# An arginine, two helices and a loop: fitting a nanobody to an FCD domain-containing protein

One arginine stands out on this target, a bacterial FCD domain-containing protein. It projects from a helix, and the starting nanobody gathers aromatic rings and an aspartate around it. A second helix and the loop between the two complete the site.

Target sequence: MSVTDRAIEMIKEMIVSGRLSPGARLPKEDVLAERLGLSRNSLREAVRAMAAMRILDVRHGDGTYVSSLEPHLLLETLSFASDVSRGAAARQLLQVRRMVEPQATAAAAALIDDARLRELREILDRCAAAESVEEFVSLDNEFHHTIAATVGNPVLTMLLRVLSVRTHQVRVARGADTEAALQSAHREHESILRALRARDPQLAGAAAAVHVAAVEQWLGECDGQEE

Starting nanobody: QVQLQESGGGLVQPGGSLRLSCSASGSIDNLIVMGWYRQALGKQRELVANILASGRSSYIDSVKGRFTISRDNAKNMVYLQMNSLKPEDTAVYFCNAFATTPEDPNVVDDYWGQGTQVTVSS

Predicted structure:
């Protein structure tokens, strides 16, 4: 175990034990390093590593703080892993999305209000009028994000965003391939919105499952072509 | 206000043992770490051993395997068992407690004892 790893564990223990609360400012690095029996370099490296993990928040010219430690912020660091995933790893992420997104959509059906339904209607109308692949992909992302956010759990919202990043990148890079694929996506989105409007959790979950399965099949075809 | 008091110092032959004790007169909120420091004549004060609130301890290399830090939270006591003492261990030994303040996380509390002399005569 490296000296830097020891420093990370010591700071982690202070946070986990509650001795450093969310939002608390760390003592100055040279003082803290001395009291913990660490070199200044080892402490500085640990602080940088924990800042990259969003556990600490380095405020330039001010000091170092324990972050809010909210789980959705910590999950945000996984976006890079989703960005670079290919082959089996990308399929594994999409399998998780298929298990989670239908349940999230079902839960949204029970909670959604009329204002949110109008927002979703507007997003789909703009999707149908989109003049570029980039515009369509941005609106598609907004549609799914708005549904997930309705559940009111920011961890769920961030998880689904992370799980969807690869799909959006492939669509932008390759463009919409066929009119049939675009029409199929439109029908799937309309079915989801219809189920949400009916406030029918079983139907919303089923519609979302059909949609994610179609995305999974499409992505598998694209990954095979990338060989 | 918290006061730290050391005891157990004294004169010992090389290879001998001493047990230092540190008592605190009060509770220390948001304790991060307690430690033993030493200052030899003409030198800067240096950390010898520390113990975190969690019970994790660490030591400088020159005392590993010879010294053991421990604490009794119920009695507000910290101990340093020093075995196989060498003349270079001769110093004034200080107890330290380091904490943060719950009201203002930018304020640290740093408590020091008066020190106890340890002399290892050759």

All structures and outcomes here are computed rather than measured, with each effect judged by comparing predicted interfaces. Numbering runs sequentially along each chain and follows no antibody scheme.

That arginine is the target's Arg35. The nanobody's Tyr37, Asn96, Phe98 and Trp112 rest against it, and Asp110 pairs with its charge. On the other helix, target Glu13 meets Ser54 and Arg56 of the nanobody's CDR2 loop. Every edit is made to the baseline, the best nanobody so far.

## The CDR loops around the site

What does arginine in place of Asp104, in CDR3, do?

Prediction: The design scores above the start and becomes the baseline. The edit reverses a charge, but neither residue keeps a steady hold on the target. Elsewhere, the nanobody's Val33 gains contact with target Leu36, and Leu52 with target Glu13 and Met14. The benefit may be indirect, since contacts at position 104 do not explain it.

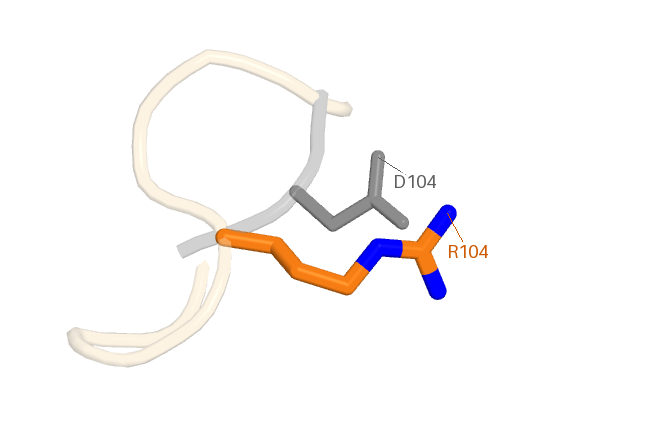
Arginine (orange) in place of Asp104 (gray), with no target residue, otherwise shown in blue, close enough to draw. These views use one predicted model apiece and draw its polar contacts as dashes; only those that persist from model to model count as bonds in the text.

How does leucine in place of Val33, in CDR1, fare?

Prediction: It is predicted to bind better, and Leu33 joins Arg104 in the baseline. Valine lies against target Met14 and Leu36, while the longer leucine reaches Arg35, plausibly covering the nonpolar part of that side chain. The nanobody's Phe98 also picks up target Met14, although Tyr37 and Asn50 give up hydrogen bonds.

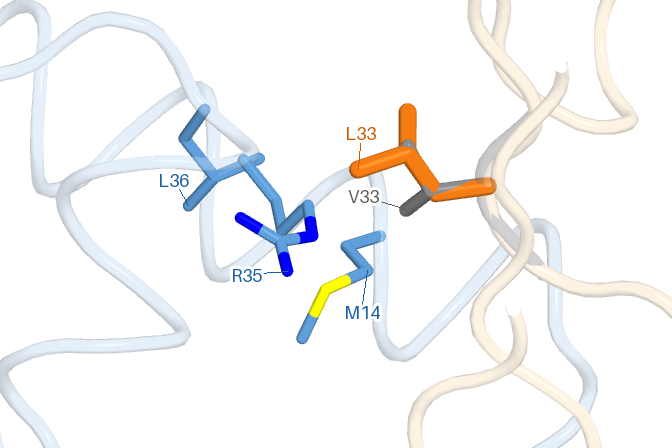
Leucine in place of Val33, with target Met14, Arg35 and Leu36.

What about asparagine in place of Ser58, in CDR2?

Prediction: Predicted binding is unchanged, so Ser58 stays. Serine has no lasting contact and asparagine only grazes target Met10, leaving its amide little to do.

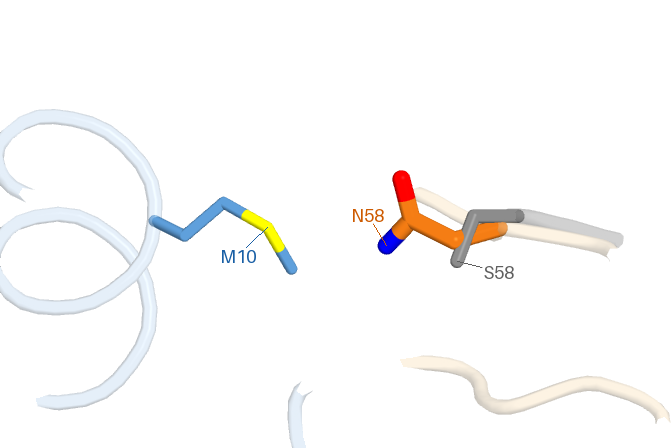
Asparagine in place of Ser58, near target Met10.

What happens with glutamine in place of Val107, in CDR3?

Prediction: The design scores level with the baseline and is set aside. Both side chains merely brush target Arg25. A salt bridge from framework Arg45 to target Glu34 disappears without evident cost.

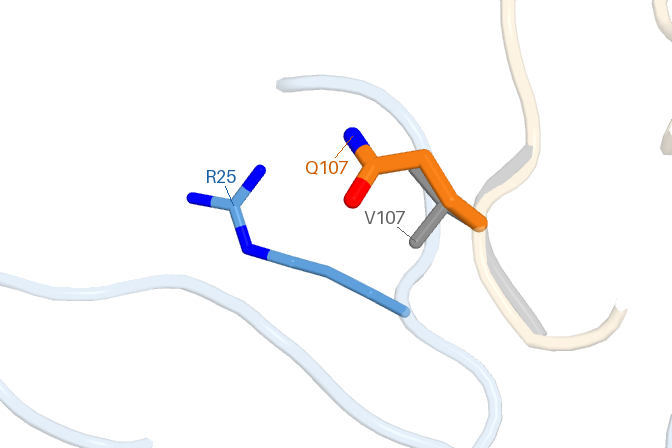
Glutamine in place of Val107, beside target Arg25.

## CDR2 and CDR3 against the helices

What comes of asparagine in place of Leu52, in CDR2, together with serine in place of Asp110, in CDR3?

Prediction: Predicted binding is weaker, and neither edit is kept. Leu52 covers target Glu13 and Met14, whereas the polar asparagine sits against Ser17. Ser110 loses aspartate's salt bridge to target Arg35 and hardly reaches Val31. The nanobody's Ser54 and Trp112 also let go of target Glu13 and Arg35, respectively. Lost nonpolar packing and lost charge pairing are both plausible causes, which this design cannot separate.

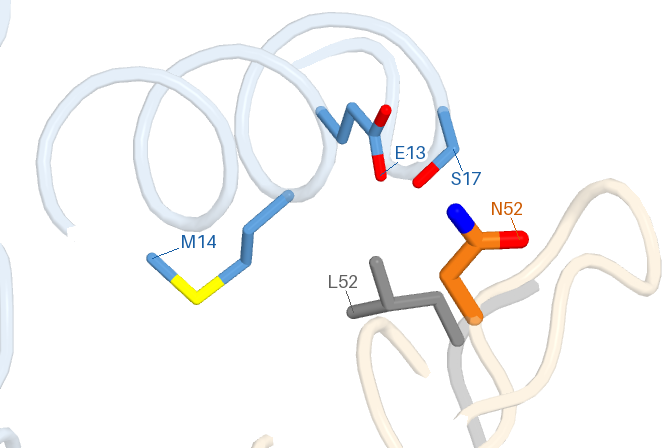
Asparagine in place of Leu52, with target Glu13, Met14 and Ser17.

And valine in place of Ala53, in CDR2, with tryptophan in place of Phe98, in CDR3?

Prediction: The pair is strongly disfavored by the calculation and is dropped. Position 53 still meets target Ser17, and tryptophan touches the same target residues as phenylalanine: Met14, Pro27, Val31, Leu32 and Arg35. Framework Tyr37 and Arg45 lose their links to target Glu34, though new hydrogen bonds form elsewhere. Both edits add bulk where contact already exists, so crowding is a reasonable guess, but neither can be singled out.

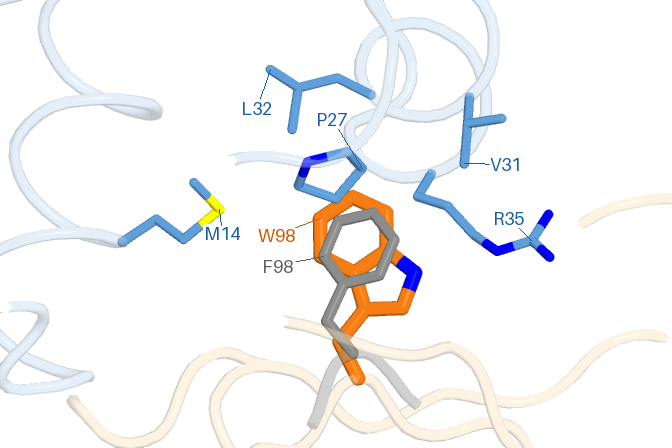
Tryptophan in place of Phe98, among target Met14, Pro27, Val31, Leu32 and Arg35.

How does asparagine in place of Arg56, in CDR2, compare?

Prediction: It scores about the same, and the baseline stands. Arginine's salt bridge to target Glu13 becomes a hydrogen bond, and the side chains remain in contact. A positive charge here appears dispensable.

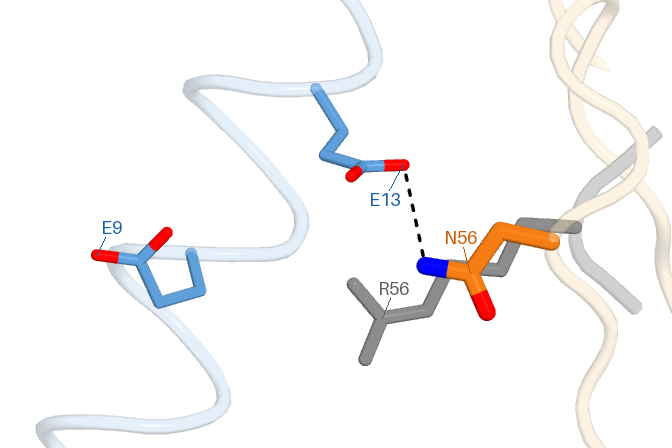
Asparagine in place of Arg56, with target Glu9 and Glu13.

What about histidine in place of Arg56?

Prediction: The calculation shows no clear preference, so Arg56 remains. Histidine makes no salt bridge and only skims target Glu13. Even a hydrogen bond from this position seems optional, perhaps because water can satisfy the glutamate about as well.

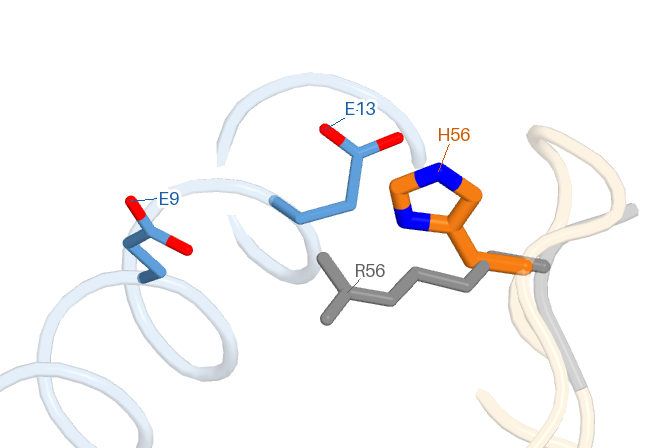
Histidine in place of Arg56, with target Glu9 and Glu13.

## CDR1 and its neighboring loops

What does valine in place of Ile32, in CDR1, do?

Prediction: Predicted binding holds steady, and the baseline keeps isoleucine. Ile32 rests on target Gly18 and Leu20, while valine, a carbon smaller, rests on Met14 and Gly18. Either branched side chain seems to suit this nonpolar patch.

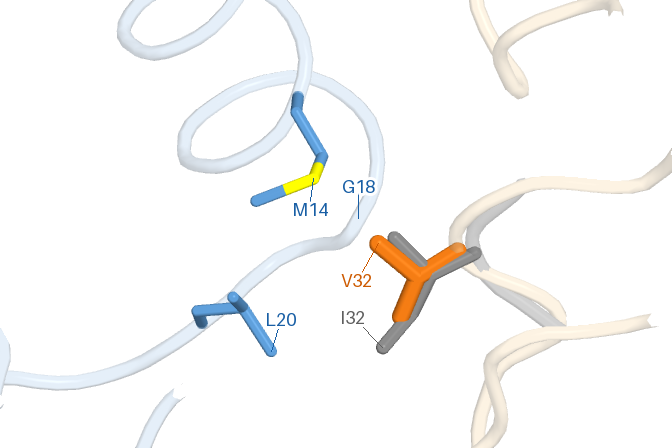
Valine in place of Ile32, with target Met14, Gly18 and Leu20.

What follows from isoleucine in place of Leu33, in CDR1, plus aspartate in place of Asn50, in CDR2?

Prediction: The design scores far below the baseline and is discarded. In the baseline, Leu33 lies along target Arg35 and Asn50 hydrogen-bonds to that residue's backbone. The edited nanobody cannot be placed reliably, so there are no new contacts to read. Aspartate lacks asparagine's hydrogen-bond donor, and isoleucine branches closer to the backbone than leucine. Either difference could upset the fit.

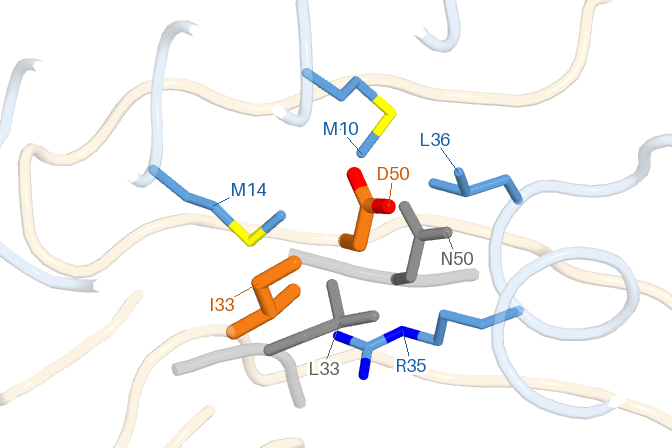
Isoleucine in place of Leu33 and aspartate in place of Asn50, with target Met10, Met14, Arg35 and Leu36.

Over in CDR3, how does serine in place of Val107 fare?

Prediction: It scores on a par with the baseline and is not adopted. Like valine, serine scarcely reaches target Arg25, suggesting that a small polar side chain serves as well as a nonpolar one.

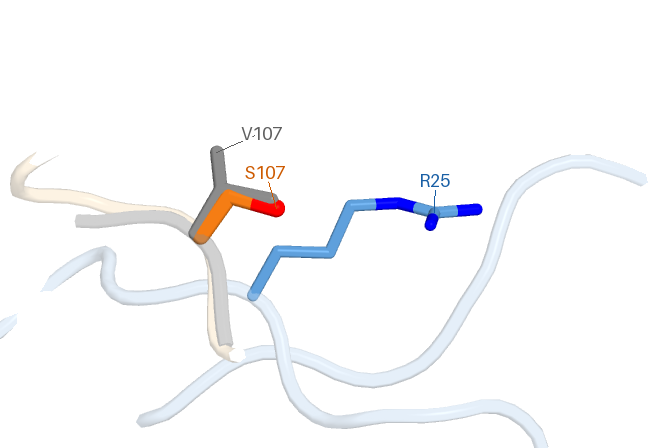
Serine in place of Val107, beside target Arg25.

What about histidine in place of Asn30, in CDR1?

Prediction: Predicted binding is unchanged, and Asn30 stays. Asparagine hydrogen-bonds to target Arg19 and the backbone of Gly18, whereas histidine simply leans on Arg19. Those bonds may be worth little, or the new packing may offset their loss.

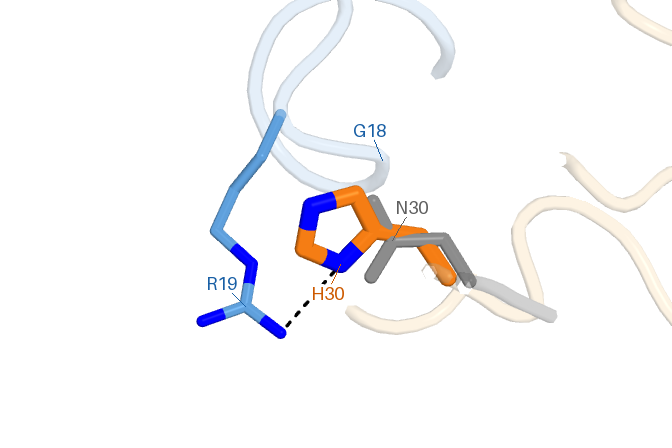
Histidine in place of Asn30, with target Gly18 and Arg19.

And leucine in place of Asn30, combined with glycine in place of Ser54, in CDR2?

Prediction: The pair is neither favored nor disfavored by the calculation, leaving the baseline as it is. Leucine also trades Asn30's hydrogen bonds for contact with target Arg19. Glycine gives up serine's hydrogen bond to target Glu13 and just brushes Ser17. These polar contacts look replaceable.

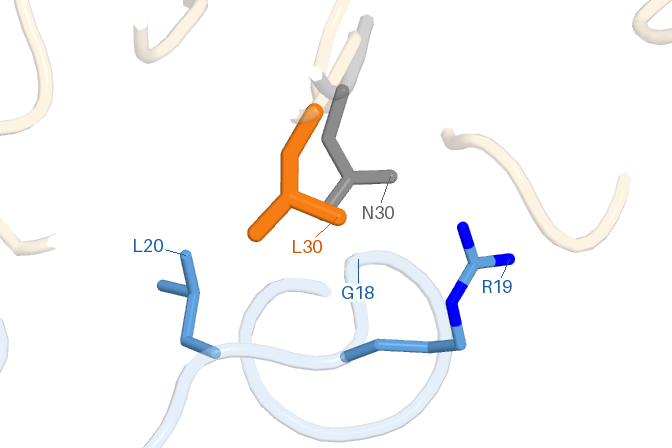
Leucine in place of Asn30, with target Gly18, Arg19 and Leu20.

## CDR3, from the arginine to the target's loop

What does serine in place of Asp110 do on its own?

Prediction: The design scores about even with the baseline, which retains Asp110. The salt bridge to target Arg35 becomes a hydrogen bond, and contact with target Val31 is lost. Because this edit is tolerated alone, its earlier pairing with asparagine at position 52 probably suffers from losing Leu52, or from the combination.

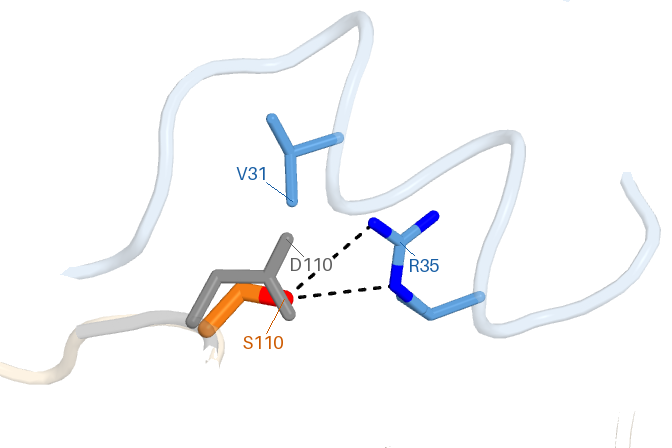
Serine in place of Asp110, with target Val31 and Arg35.

What happens with leucine in place of Phe98 and proline in place of Asn106, both in CDR3?

Prediction: Predicted binding is improved, and both edits enter the baseline. Leucine keeps phenylalanine's contacts with target Pro27 and Arg35 but releases Met14, Val31 and Leu32. Proline, like asparagine, touches target Ala24 and makes a backbone-to-backbone hydrogen bond with Arg25. Meanwhile, the nanobody's Leu33 gains contact with target Leu36, and Asn50 bonds to that residue's backbone.

A smaller residue at 98 may let the target helix settle closer, and proline may stiffen CDR3 in a useful shape. Since the edits arrive together, the credit belongs to the pair.

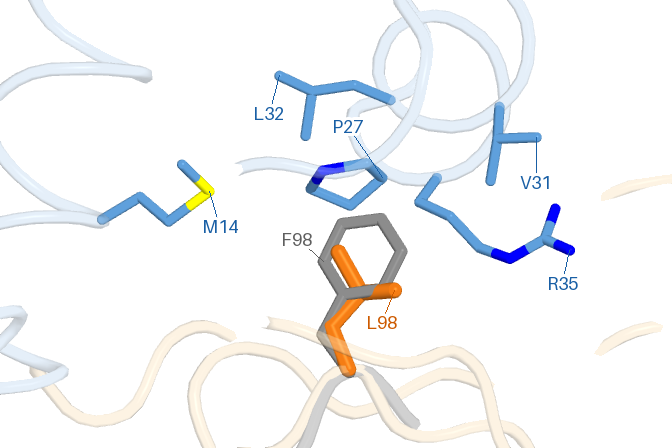
Leucine in place of Phe98, among target Met14, Pro27, Val31, Leu32 and Arg35.

How does tyrosine in place of Val107 compare?

Prediction: It is predicted to bind about as well as the new baseline, so valine stays. Val107 now rests against target Arg25, and tyrosine does the same. An aromatic ring can stack on arginine, but no net advantage shows here. The neighboring Val108 loses contact with target Leu26.

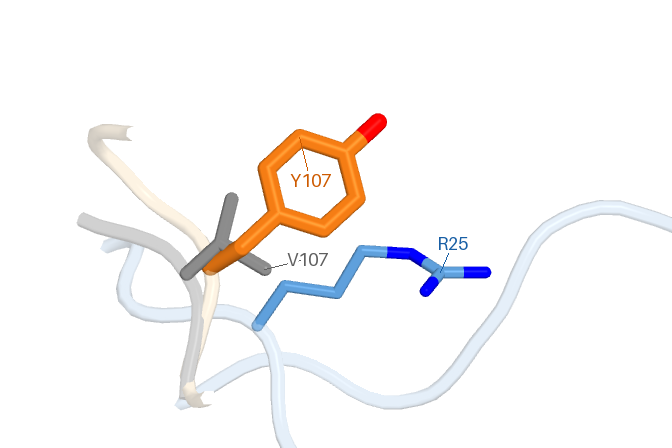
Tyrosine in place of Val107, beside target Arg25.

What about asparagine in place of Ser58 with arginine in place of Pro106?

Prediction: Predicted binding is much the same, and neither edit is carried forward. Either residue at 58 only grazes target Met10. Arg106 loses proline's contact with target Ala24 but preserves the backbone hydrogen bond to Arg25. This hints that proline is not essential, although it does not isolate the contribution of Leu98.

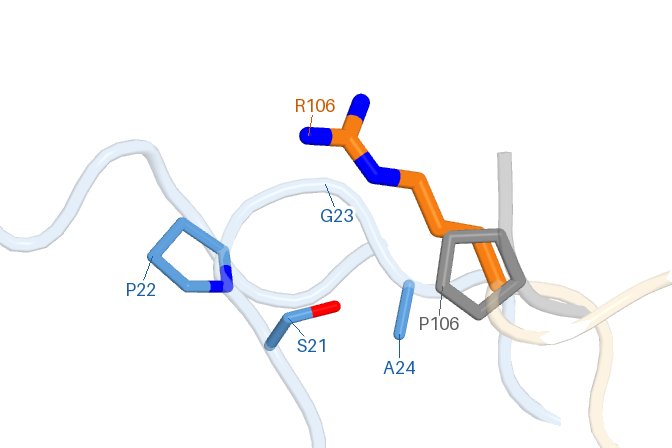
Arginine in place of Pro106, with target Ser21, Pro22, Gly23 and Ala24.

## The whole interface

The best design carries leucine in place of Val33, leucine in place of Phe98, arginine in place of Asp104 and proline in place of Asn106. It is predicted to bind far better than the start, with moderate confidence in the modelled interface.

Its sequence: QVQLQESGGGLVQPGGSLRLSCSASGSIDNLILMGWYRQALGKQRELVANILASGRSSYIDSVKGRFTISRDNAKNMVYLQMNSLKPEDTAVYFCNALATTPERPPVVDDYWGQGTQVTVSS

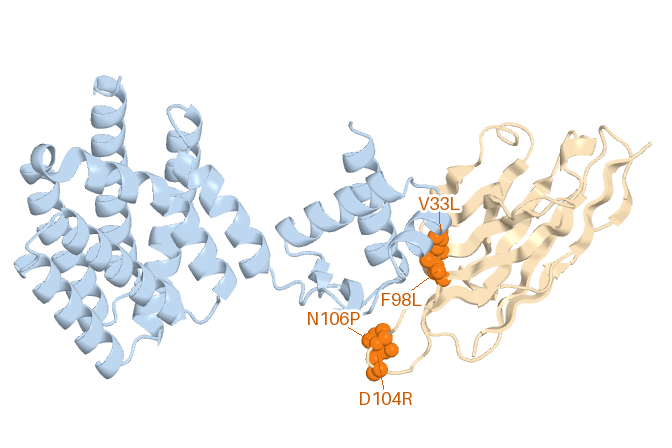
The final complex, with the target in pale blue, the nanobody in pale orange and the side chains that differ from the start as orange spheres.

What this target wants, according to the predictions, is a snug, largely nonpolar collar around its Arg35. The nanobody's Leu33, Tyr37, Leu98 and Trp112 supply the packing, Asn96 and Asp110 add polar partners, and Asn50 holds the backbone of target Arg35 and Leu36. Leucine is favored over valine at 33, while serine can stand in at 110.

On the other helix, the predictions favor keeping nonpolar side chains near target Met14: leucine at nanobody position 52, and isoleucine or valine at 32. Along the target's loop, nanobody positions 106 and 108 pair with Arg25 through their backbones. Leu98 and Pro106 are favored together, and arginine is preferred to aspartate at 104 despite having no steady contact. Positions 30, 54, 56, 58 and 107 tolerate the replacements tried, without predicted gain.

The changes to avoid, as computed, all come in pairs: added bulk at 53 and 98, isoleucine at 33 with aspartate at 50, and asparagine at 52 with serine at 110. Each pair alters a residue that touches target Arg35, so that neighborhood calls for the most care.